Designing a helical minibinder against a lipoprotein

The target is a lipoprotein, or possibly a single domain of one, with this sequence: MKKLSPLLILLFLFLSSCKSKTAVSIPDDPSPEKVEIIKLPVSEVSEAKKTKAYELGKRVLMTCNTSKFKPFNESEATPSVIKNTTLERLTKTCTKFRQFYGTFKDLNLIEVYKDPATATTIFRFKALYTKKIANKELRVFMNEEEKVSAIKSMDWMDSLSKM

Its binding site centres on a helical stretch bearing Thr93, Lys96, Gln99, Phe100 and Tyr101, joined by Lys132 and Ile133 on a loop and Asp155 on a strand.

The starting design is an 86-residue minibinder that meets this site with two helices: GLEEKKKILDEFLDKNEEIEKEIYDSMALVAQFKRDVAELEKAGSSEENDFMVRELKDYIRELHEYLVKLFIEMIENQIEFVRKLQ

Computed backbone of the complex, before any changes:
């Protein structure tokens, strides 16, 4: 992909966010207008859900510190996440990751979003590491059954993308 | 007084040493990652090796950008030190 101007980056984010569920084609009876991803006040989100997202996210990120990972079970995550989140996959890059970011310290919950189209809650954590170069976030996606449906680690984005 | 100026100097030297350590460590890591890339490219193309090479090259790019920021921070520390001594 070519280098993007700030304006093109904003267009890309909009294209990926609010219309992913719209079918191309047949006019149907009017459905309710699609509800975009909603930012929730963190204080109004269930403490149980926040704790679960934190503990499961921390379990993933602690893996490079300890070289151990207790696999997710069916009450914790969807089948896809269970299958794809393994000690082998989590540790593949740990040596270089630790050299670059240092050791994982903690997660701080910063924002919570709700995606009504998929009934998914998105927990956005600042992920703290020992090296000053580290500017990381972890997004934990949780479905209505309170199971983790995705976990994504990425560089902290100053400009929020609507998911 | 002399005690205040010594305190200002000590704070400057401590911060400068911290920045220098980050520069040294970052430059060492660039060199190490460049060697790792060369080793992986010698081992031949595979989906796993190509992925790791891309990751390491991204780390190297970010380290170069970080080094620029560290050199700027070092200059800013020197400017602040002179300002405090006025």
């Amino acid at each position: 992909m070519k280098k993007l101007s700030p304006l093109l980056i904003l267009l890309f984010l909009f294209l990926s966010s609010c219309k992913s569920k719209t079918a191309v084609s047949i006019p149907d009876d009017p459905s309710p207008e699609k509800v975009e991803i909603i930012k929730l006040p963190v204080s109004e989100v269930s403490e149980a859900k926040k704790t679960k997202a934190y503990e499961l996210g921390k379990r993933v990120l602690m893996t490079c510190n300890t070289s151990k990972f207790k696999p997710f079970n069916e009450s914790e995550a969807t089948p896809s996440v269970i299958k794809n989140t393994t000690l082998e996959r989590l540790t593949k890059t740990c040596t270089k990751f630790r050299q670059f970011y240092g050791t994982f310290k903690d997660l701080n919950l910063i924002e919570v979003y709700k995606d009504p189209a998929t009934a998914t809650t998105i927990f956005r954590f600042k992920a703290l590491y020992t090296k000053k170069i580290a500017n990381k976030e972890l997004r934990v996606f949780m479905n209505e059954e309170e199971k983790v449906s995705a976990i994504k680690s990425m560089d902290w984005m100053d400009s929020l993308s609507k998911m | 007084g002399l005690e205040e100026k010594k305190k200002i100097l000590d704070e400057f030297l401590d911060k400068n040493e911290e920045i220098e350590k980050e520069i040294y460590d970052s430059m060492a890591l660039v060199a190490q990652f460049k060697r790792d890339v060369a080793e992986l490219e010698k081992a031949g193309s595979s989906e796993e090796n190509d992925f790791m090479v891309r990751e390491l090259k991204d780390y190297i790019r970010e380290l170069h950008e970080y080094l620029v920021k560290l050199f700027i921070e070092m200059i800013e520390n020197q400017i602040e030190f002179v300002r405090k001594l006025q």

Each design is made from, and compared with, the best one so far, called the reference. Every structure here is computed rather than measured, as is every gain, loss or lack of change.

1. The binder's Leu29, on helix 1, rests against target Gln99 and Phe100. What happens when L29Y puts an aromatic ring there? The design underperforms in silico, and the start remains the reference. The model cannot place this variant reliably, so its contacts are unknown, but tyrosine may be too bulky for the space leucine fills.

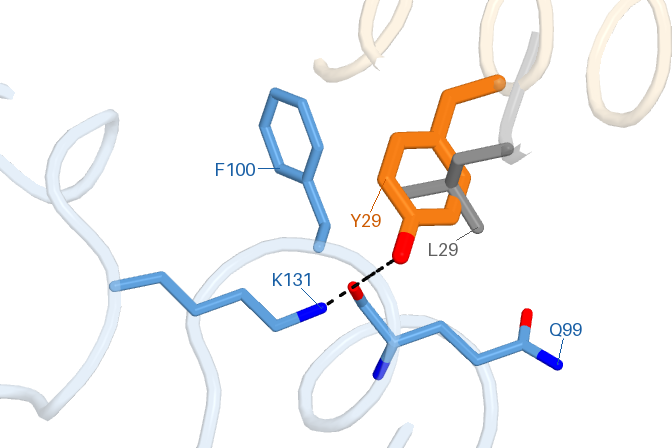
L29Y beside target Gln99, Phe100 and Lys131, with the old side chain in gray, the new one in orange and target residues in blue. In every panel, a dashed line is a polar contact in that particular model; the text goes by what most predictions agree on, which may be fewer bonds.

2. On binder helix 2, Tyr59 lies against target Lys96, Phe100 and Tyr101. How does Y59M, which exchanges the ring for a flexible nonpolar chain, fare? The replacement is predicted to be deleterious and is dropped. No dependable binding arrangement emerges. A flat ring plausibly suits the target's two aromatic side chains and the hydrocarbon stem of its lysine better than methionine does.

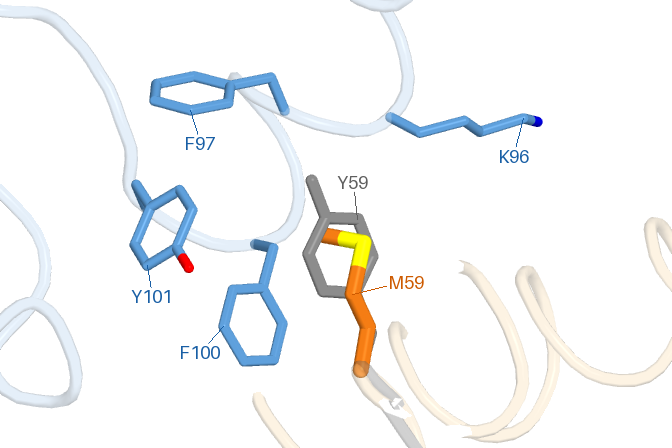
Y59M among target Lys96, Phe97, Phe100 and Tyr101.

3. What if that replacement of the well-connected tyrosine, Y59M, comes with K5I on helix 1 and H64E on helix 2, where neither old residue keeps in touch with the target? By the model, this design is less likely to bind, and the reference stands. Its placement is again uncertain. Y59M was harmful alone and could account for the loss, leaving the effects of the other two unknown.

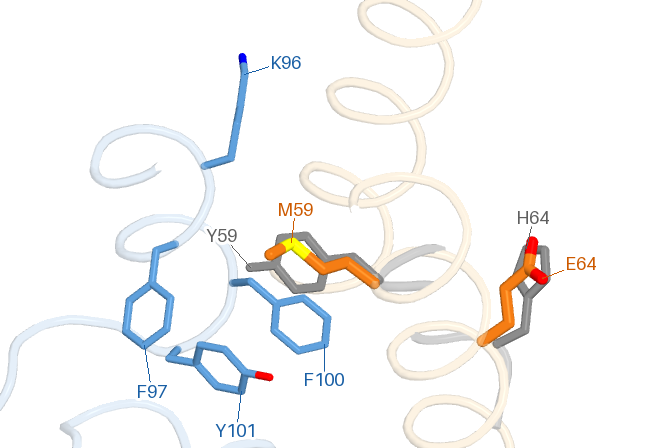
Y59M and H64E, with target Lys96, Phe97, Phe100 and Tyr101.

4. Binder Leu63, on helix 2, touches both Phe100 on the target's helix and Ile133 on its loop. What does the larger hydrophobic side chain of L63F do here? The modelled interface deteriorates, so leucine stays. There is no trustworthy structure to inspect, though a rigid ring may fit poorly between those two neighbours.

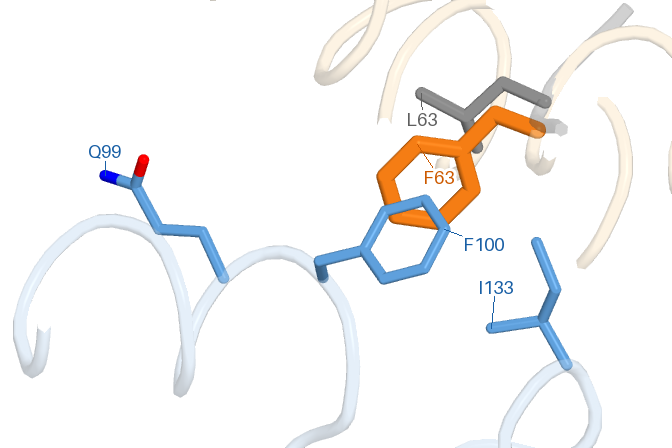
L63F near target Gln99, Phe100 and Ile133.

5. Phe33, on binder helix 1, leans on target Lys96 and Phe100. How does the design respond to F33W, which keeps the position aromatic but enlarges it? It underperforms the reference in silico and is set aside. The model settles on no clear complex, perhaps because tryptophan's double ring needs more room than this spot offers.

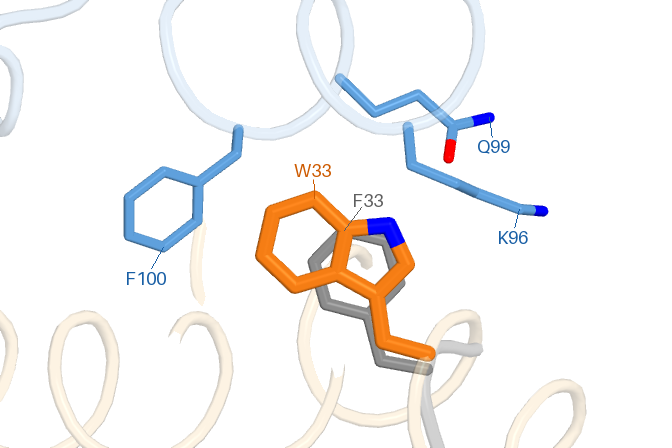
F33W with target Lys96, Gln99 and Phe100.

6. Binder Glu55, on helix 2, makes no consistent contact with the target. Does E55V, trading its charge for a small hydrophobic group, matter? The modelled interface improves greatly, and this design becomes the reference. Val55 settles against target Thr93, the binder shifts, and its Phe51 meets target Lys92. Valine probably offers threonine's methyl group a nonpolar partner, whereas glutamate would be costly to withdraw from water.

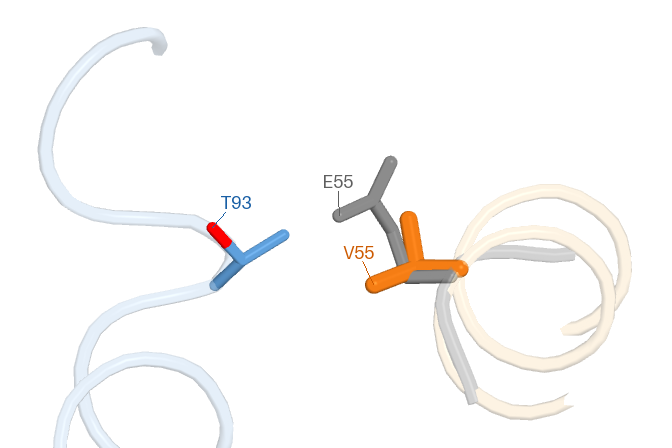
E55V beside target Thr93.

7. In the new reference, binder Phe51 on helix 2 contacts target Lys92 and Thr93, while Gln32 on helix 1 and Glu65 on helix 2 have no lasting target partners. What comes of Q32M, F51L and E65A together? The combination is predicted to be beneficial, and all three pass into the reference. Met32 only grazes target Gln99, as Leu51 does Lys92. The binder moves, so that its Met52 gains target Lys96 while its Leu29 loses Phe100. These mixed changes give no clear explanation, and no single replacement can take the credit.

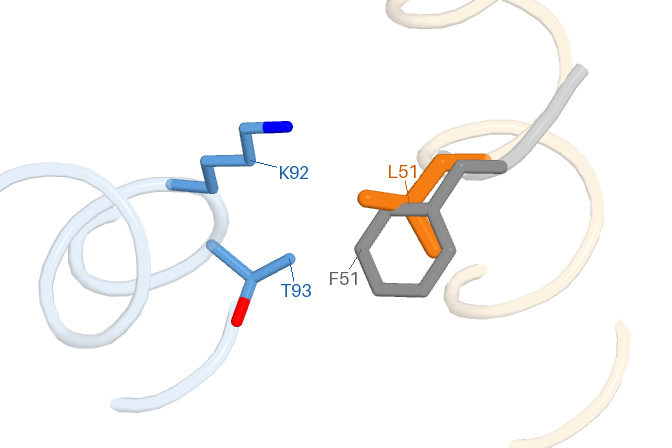
F51L next to target Lys92 and Thr93.

8. The binder's Tyr59 now touches target Phe97 as well as Lys96, Phe100 and Tyr101. What is the effect of a branched aliphatic side chain, Y59I? The design is far less likely to bind, by the model, and tyrosine is retained. The variant cannot be positioned with confidence. As with methionine, hydrophobic character alone seems insufficient to stand in for the broad ring.

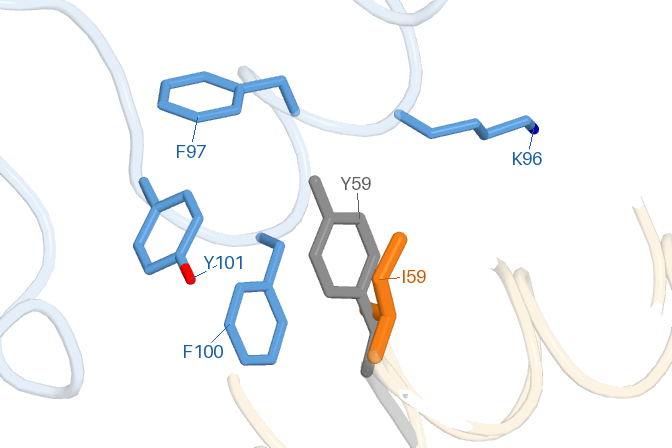
Y59I among target Lys96, Phe97, Phe100 and Tyr101.

9. Glu62, on binder helix 2, lies against target Phe100 and close to Asp155, which is also negative. What follows from reversing its charge with E62K? This design outperforms the reference in silico and takes its place. With some repositioning of the binder, Lys62 keeps the Phe100 contact, hydrogen-bonds to target Tyr101 and forms a salt bridge with Asp155. The likely reason for the gain is that repulsion becomes attraction, while lysine's long stem preserves the packing.

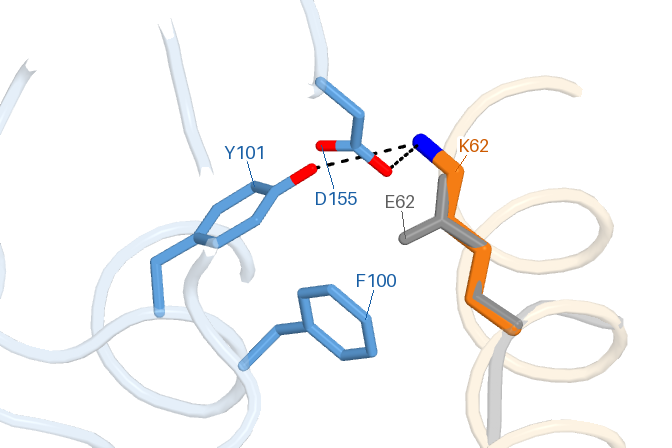
E62K with target Phe100, Tyr101 and Asp155.

10. Far along binder helix 2, Gln78 has no regular target partner. How does a hydrophobic replacement, Q78V, turn out? It is predicted to be neutral and is not kept. Val78 meets target Leu11, Phe12 and Leu15, and binder Phe12, Asp14 and Met74 reach target Leu8, Lys2 and Leu7, respectively. The added contacts do not explain the flat result, although the target's amino-terminal segment may simply contribute little.

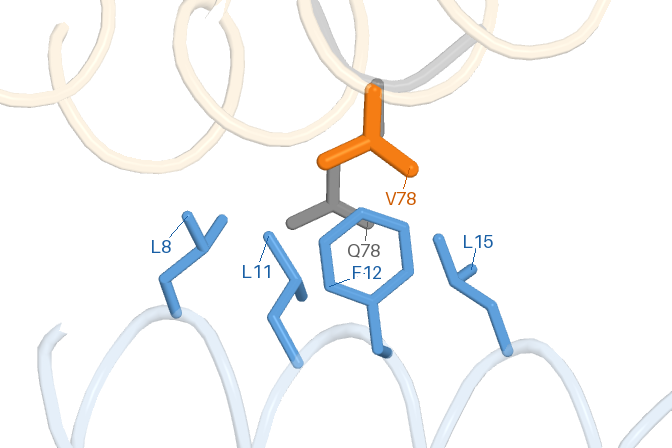
Q78V near target Leu8, Leu11, Phe12 and Leu15.

11. Binder Ile23, on helix 1, sits against target Leu7. What happens when I23V trims it by one carbon? The modelled interface is about as good as before, and the reference is unchanged. Val23 no longer holds on to Leu7, which suggests that this contact is dispensable.

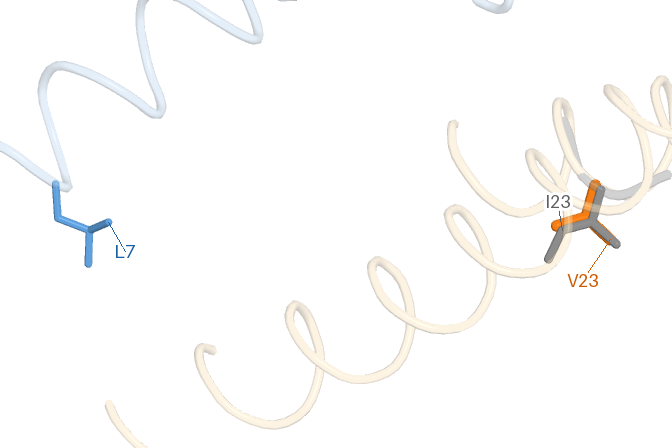
I23V beside target Leu7.

12. Glu18, on binder helix 1, just brushes target Lys132. Does removing its acidic group with E18A make a difference? The design performs on a par with the reference in silico, so glutamate stays. Ala18 has no persistent target contact, and the binder shifts. Despite their opposite charges, the original pair apparently meet too lightly to count for much.

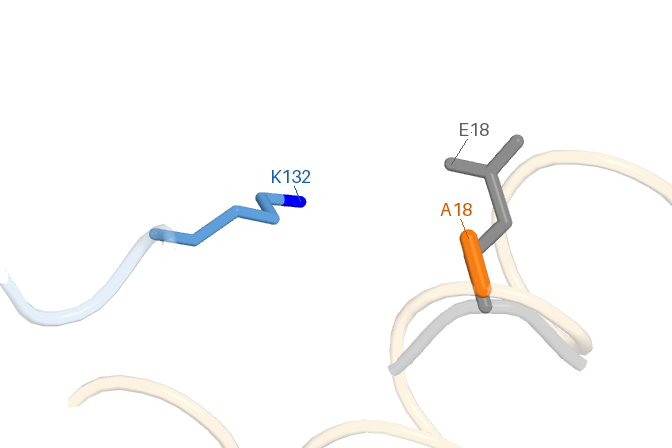
E18A near target Lys132.

13. On binder helix 1, Leu13 has no stable target contact and Glu22 lies along target Lys132. On helix 2, Tyr59 still meets target Lys96, Phe97, Phe100 and Tyr101. How do L13A, E22F and Y59L fare together? They are predicted to be strongly deleterious, and none is carried forward. Ala13 stays out of the interface, Phe22 keeps Lys132, and Leu59 loses Tyr101 but holds the other partners. Binder Val55 even gains packing with target Thr93 and Phe97, and binder Lys62 with Asp155. Given the earlier replacements at position 59, the missing ring is the main suspect, but this design does not isolate it.

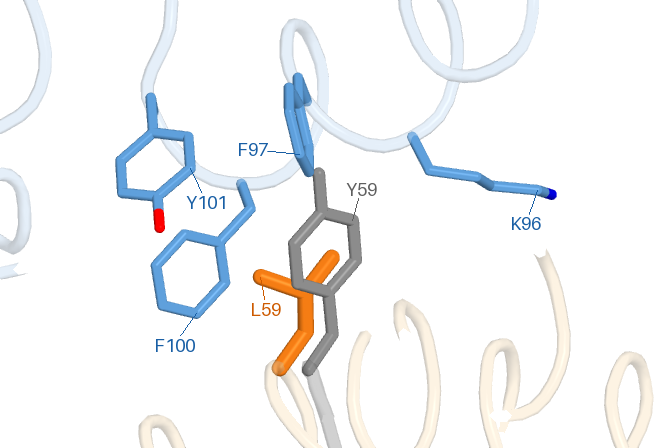
Y59L among target Lys96, Phe97, Phe100 and Tyr101.

14. Binder Met32, on helix 1, makes only glancing contact with target Gln99. What does the shorter, more polar side chain of M32T bring? By the model, the design is about as likely to bind as the reference, which stays. The binder adjusts its position, and Thr32 skims Gln99 just as lightly. So marginal a contact probably leaves little to choose between the two residues.

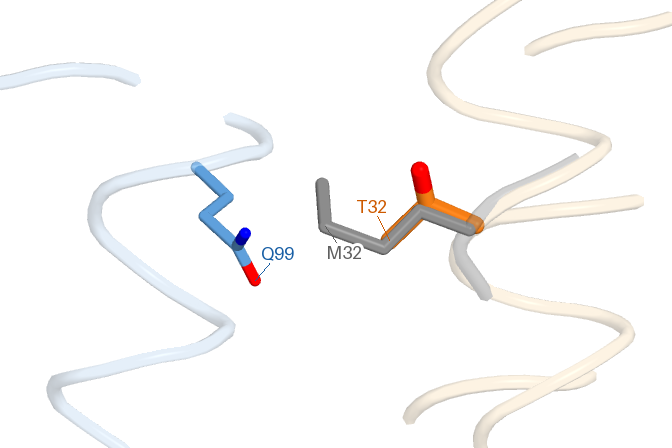
M32T beside target Gln99.

15. Along binder helix 2, Leu51 lightly touches target Lys92 and Thr93, while Ile75 and Gln78 lack consistent target contacts. What results from combining L51T, I75Y and Q78Y? The set is predicted to be neutral and is not adopted. None of the new side chains engages the target steadily. It seems that leucine's light contact can be spared and that the tyrosines add nothing to the interface.

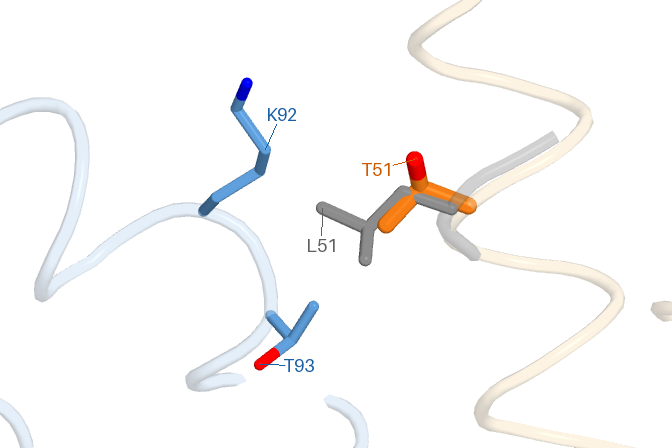
L51T near target Lys92 and Thr93.

16. Leu13, early in binder helix 1, is outside the interface. How does making it polar with L13Q affect the design? In silico it comes out roughly level, and the reference keeps leucine. The binder's placement changes, but Gln13 finds no regular target partner either, which probably explains the indifference.

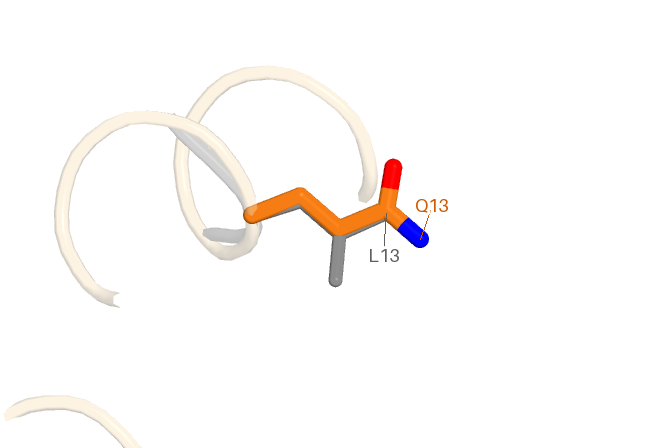
L13Q on the binder, with no target residue close enough to be drawn.

17. Binder Leu29, on helix 1, now rests on target Gln99, whereas Glu17 on the same helix and Ile75 on helix 2 have no sustained target contact. What do E17S, L29I and I75L do together? The modelled interface holds about steady, and the reference is retained. Ser17 remains unengaged, Ile29 grazes target Gln99 and Lys131, and Leu75 reaches target Leu11. Small gains and losses may cancel, or each may be negligible.

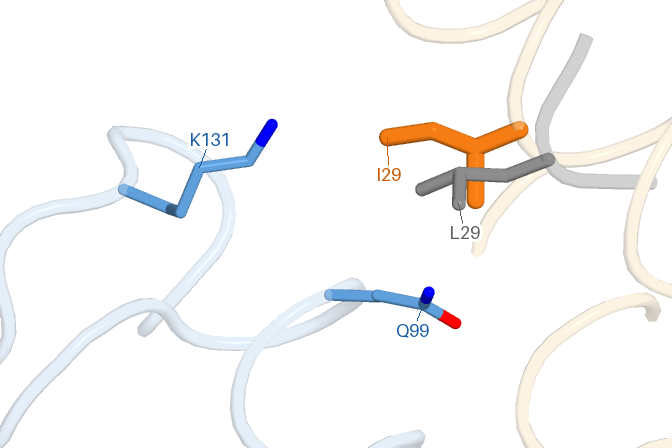
L29I with target Gln99 and Lys131.

The best design overall is design 9, which carries Q32M, F51L, E55V, E62K and E65A and far outperforms the start in silico. Its interface is predicted with confidence, and its sequence is: GLEEKKKILDEFLDKNEEIEKEIYDSMALVAMFKRDVAELEKAGSSEENDLMVRVLKDYIRKLHAYLVKLFIEMIENQIEFVRKLQ

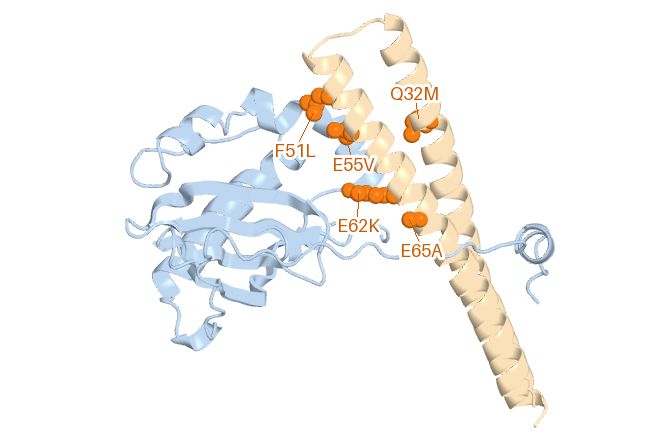
The whole final complex, with the target in pale blue, the binder in pale orange and the side chains that differ from the start as orange spheres.

The predictions favor a binder that covers the target's helical patch around Lys96, Phe97, Phe100 and Tyr101. At its centre they prefer the binder's Tyr59, supported by Phe33 and Leu63 against target Phe100. They favor a small nonpolar valine over glutamate at binder position 55, near target Thr93, although that direct contact does not persist in the final complex. At position 62 they favor lysine, which can lie along target Phe100 while pairing with Asp155. Binder Asp36 forms a salt bridge with target Lys96, Met52 covers Thr93 and Lys96, and Tyr66 meets Ile133, but these three binder positions are untested.

The changes to avoid, by the model, are aliphatic side chains at binder position 59, acidic ones at 55 and 62, and, as judged on the starting design, bulkier aromatics at 29, 33 and 63. Peripheral binder positions such as 13, 18, 23, 32 and 78 tolerate the single replacements tried, and extra contact with the target's amino-terminal segment brings no predicted benefit.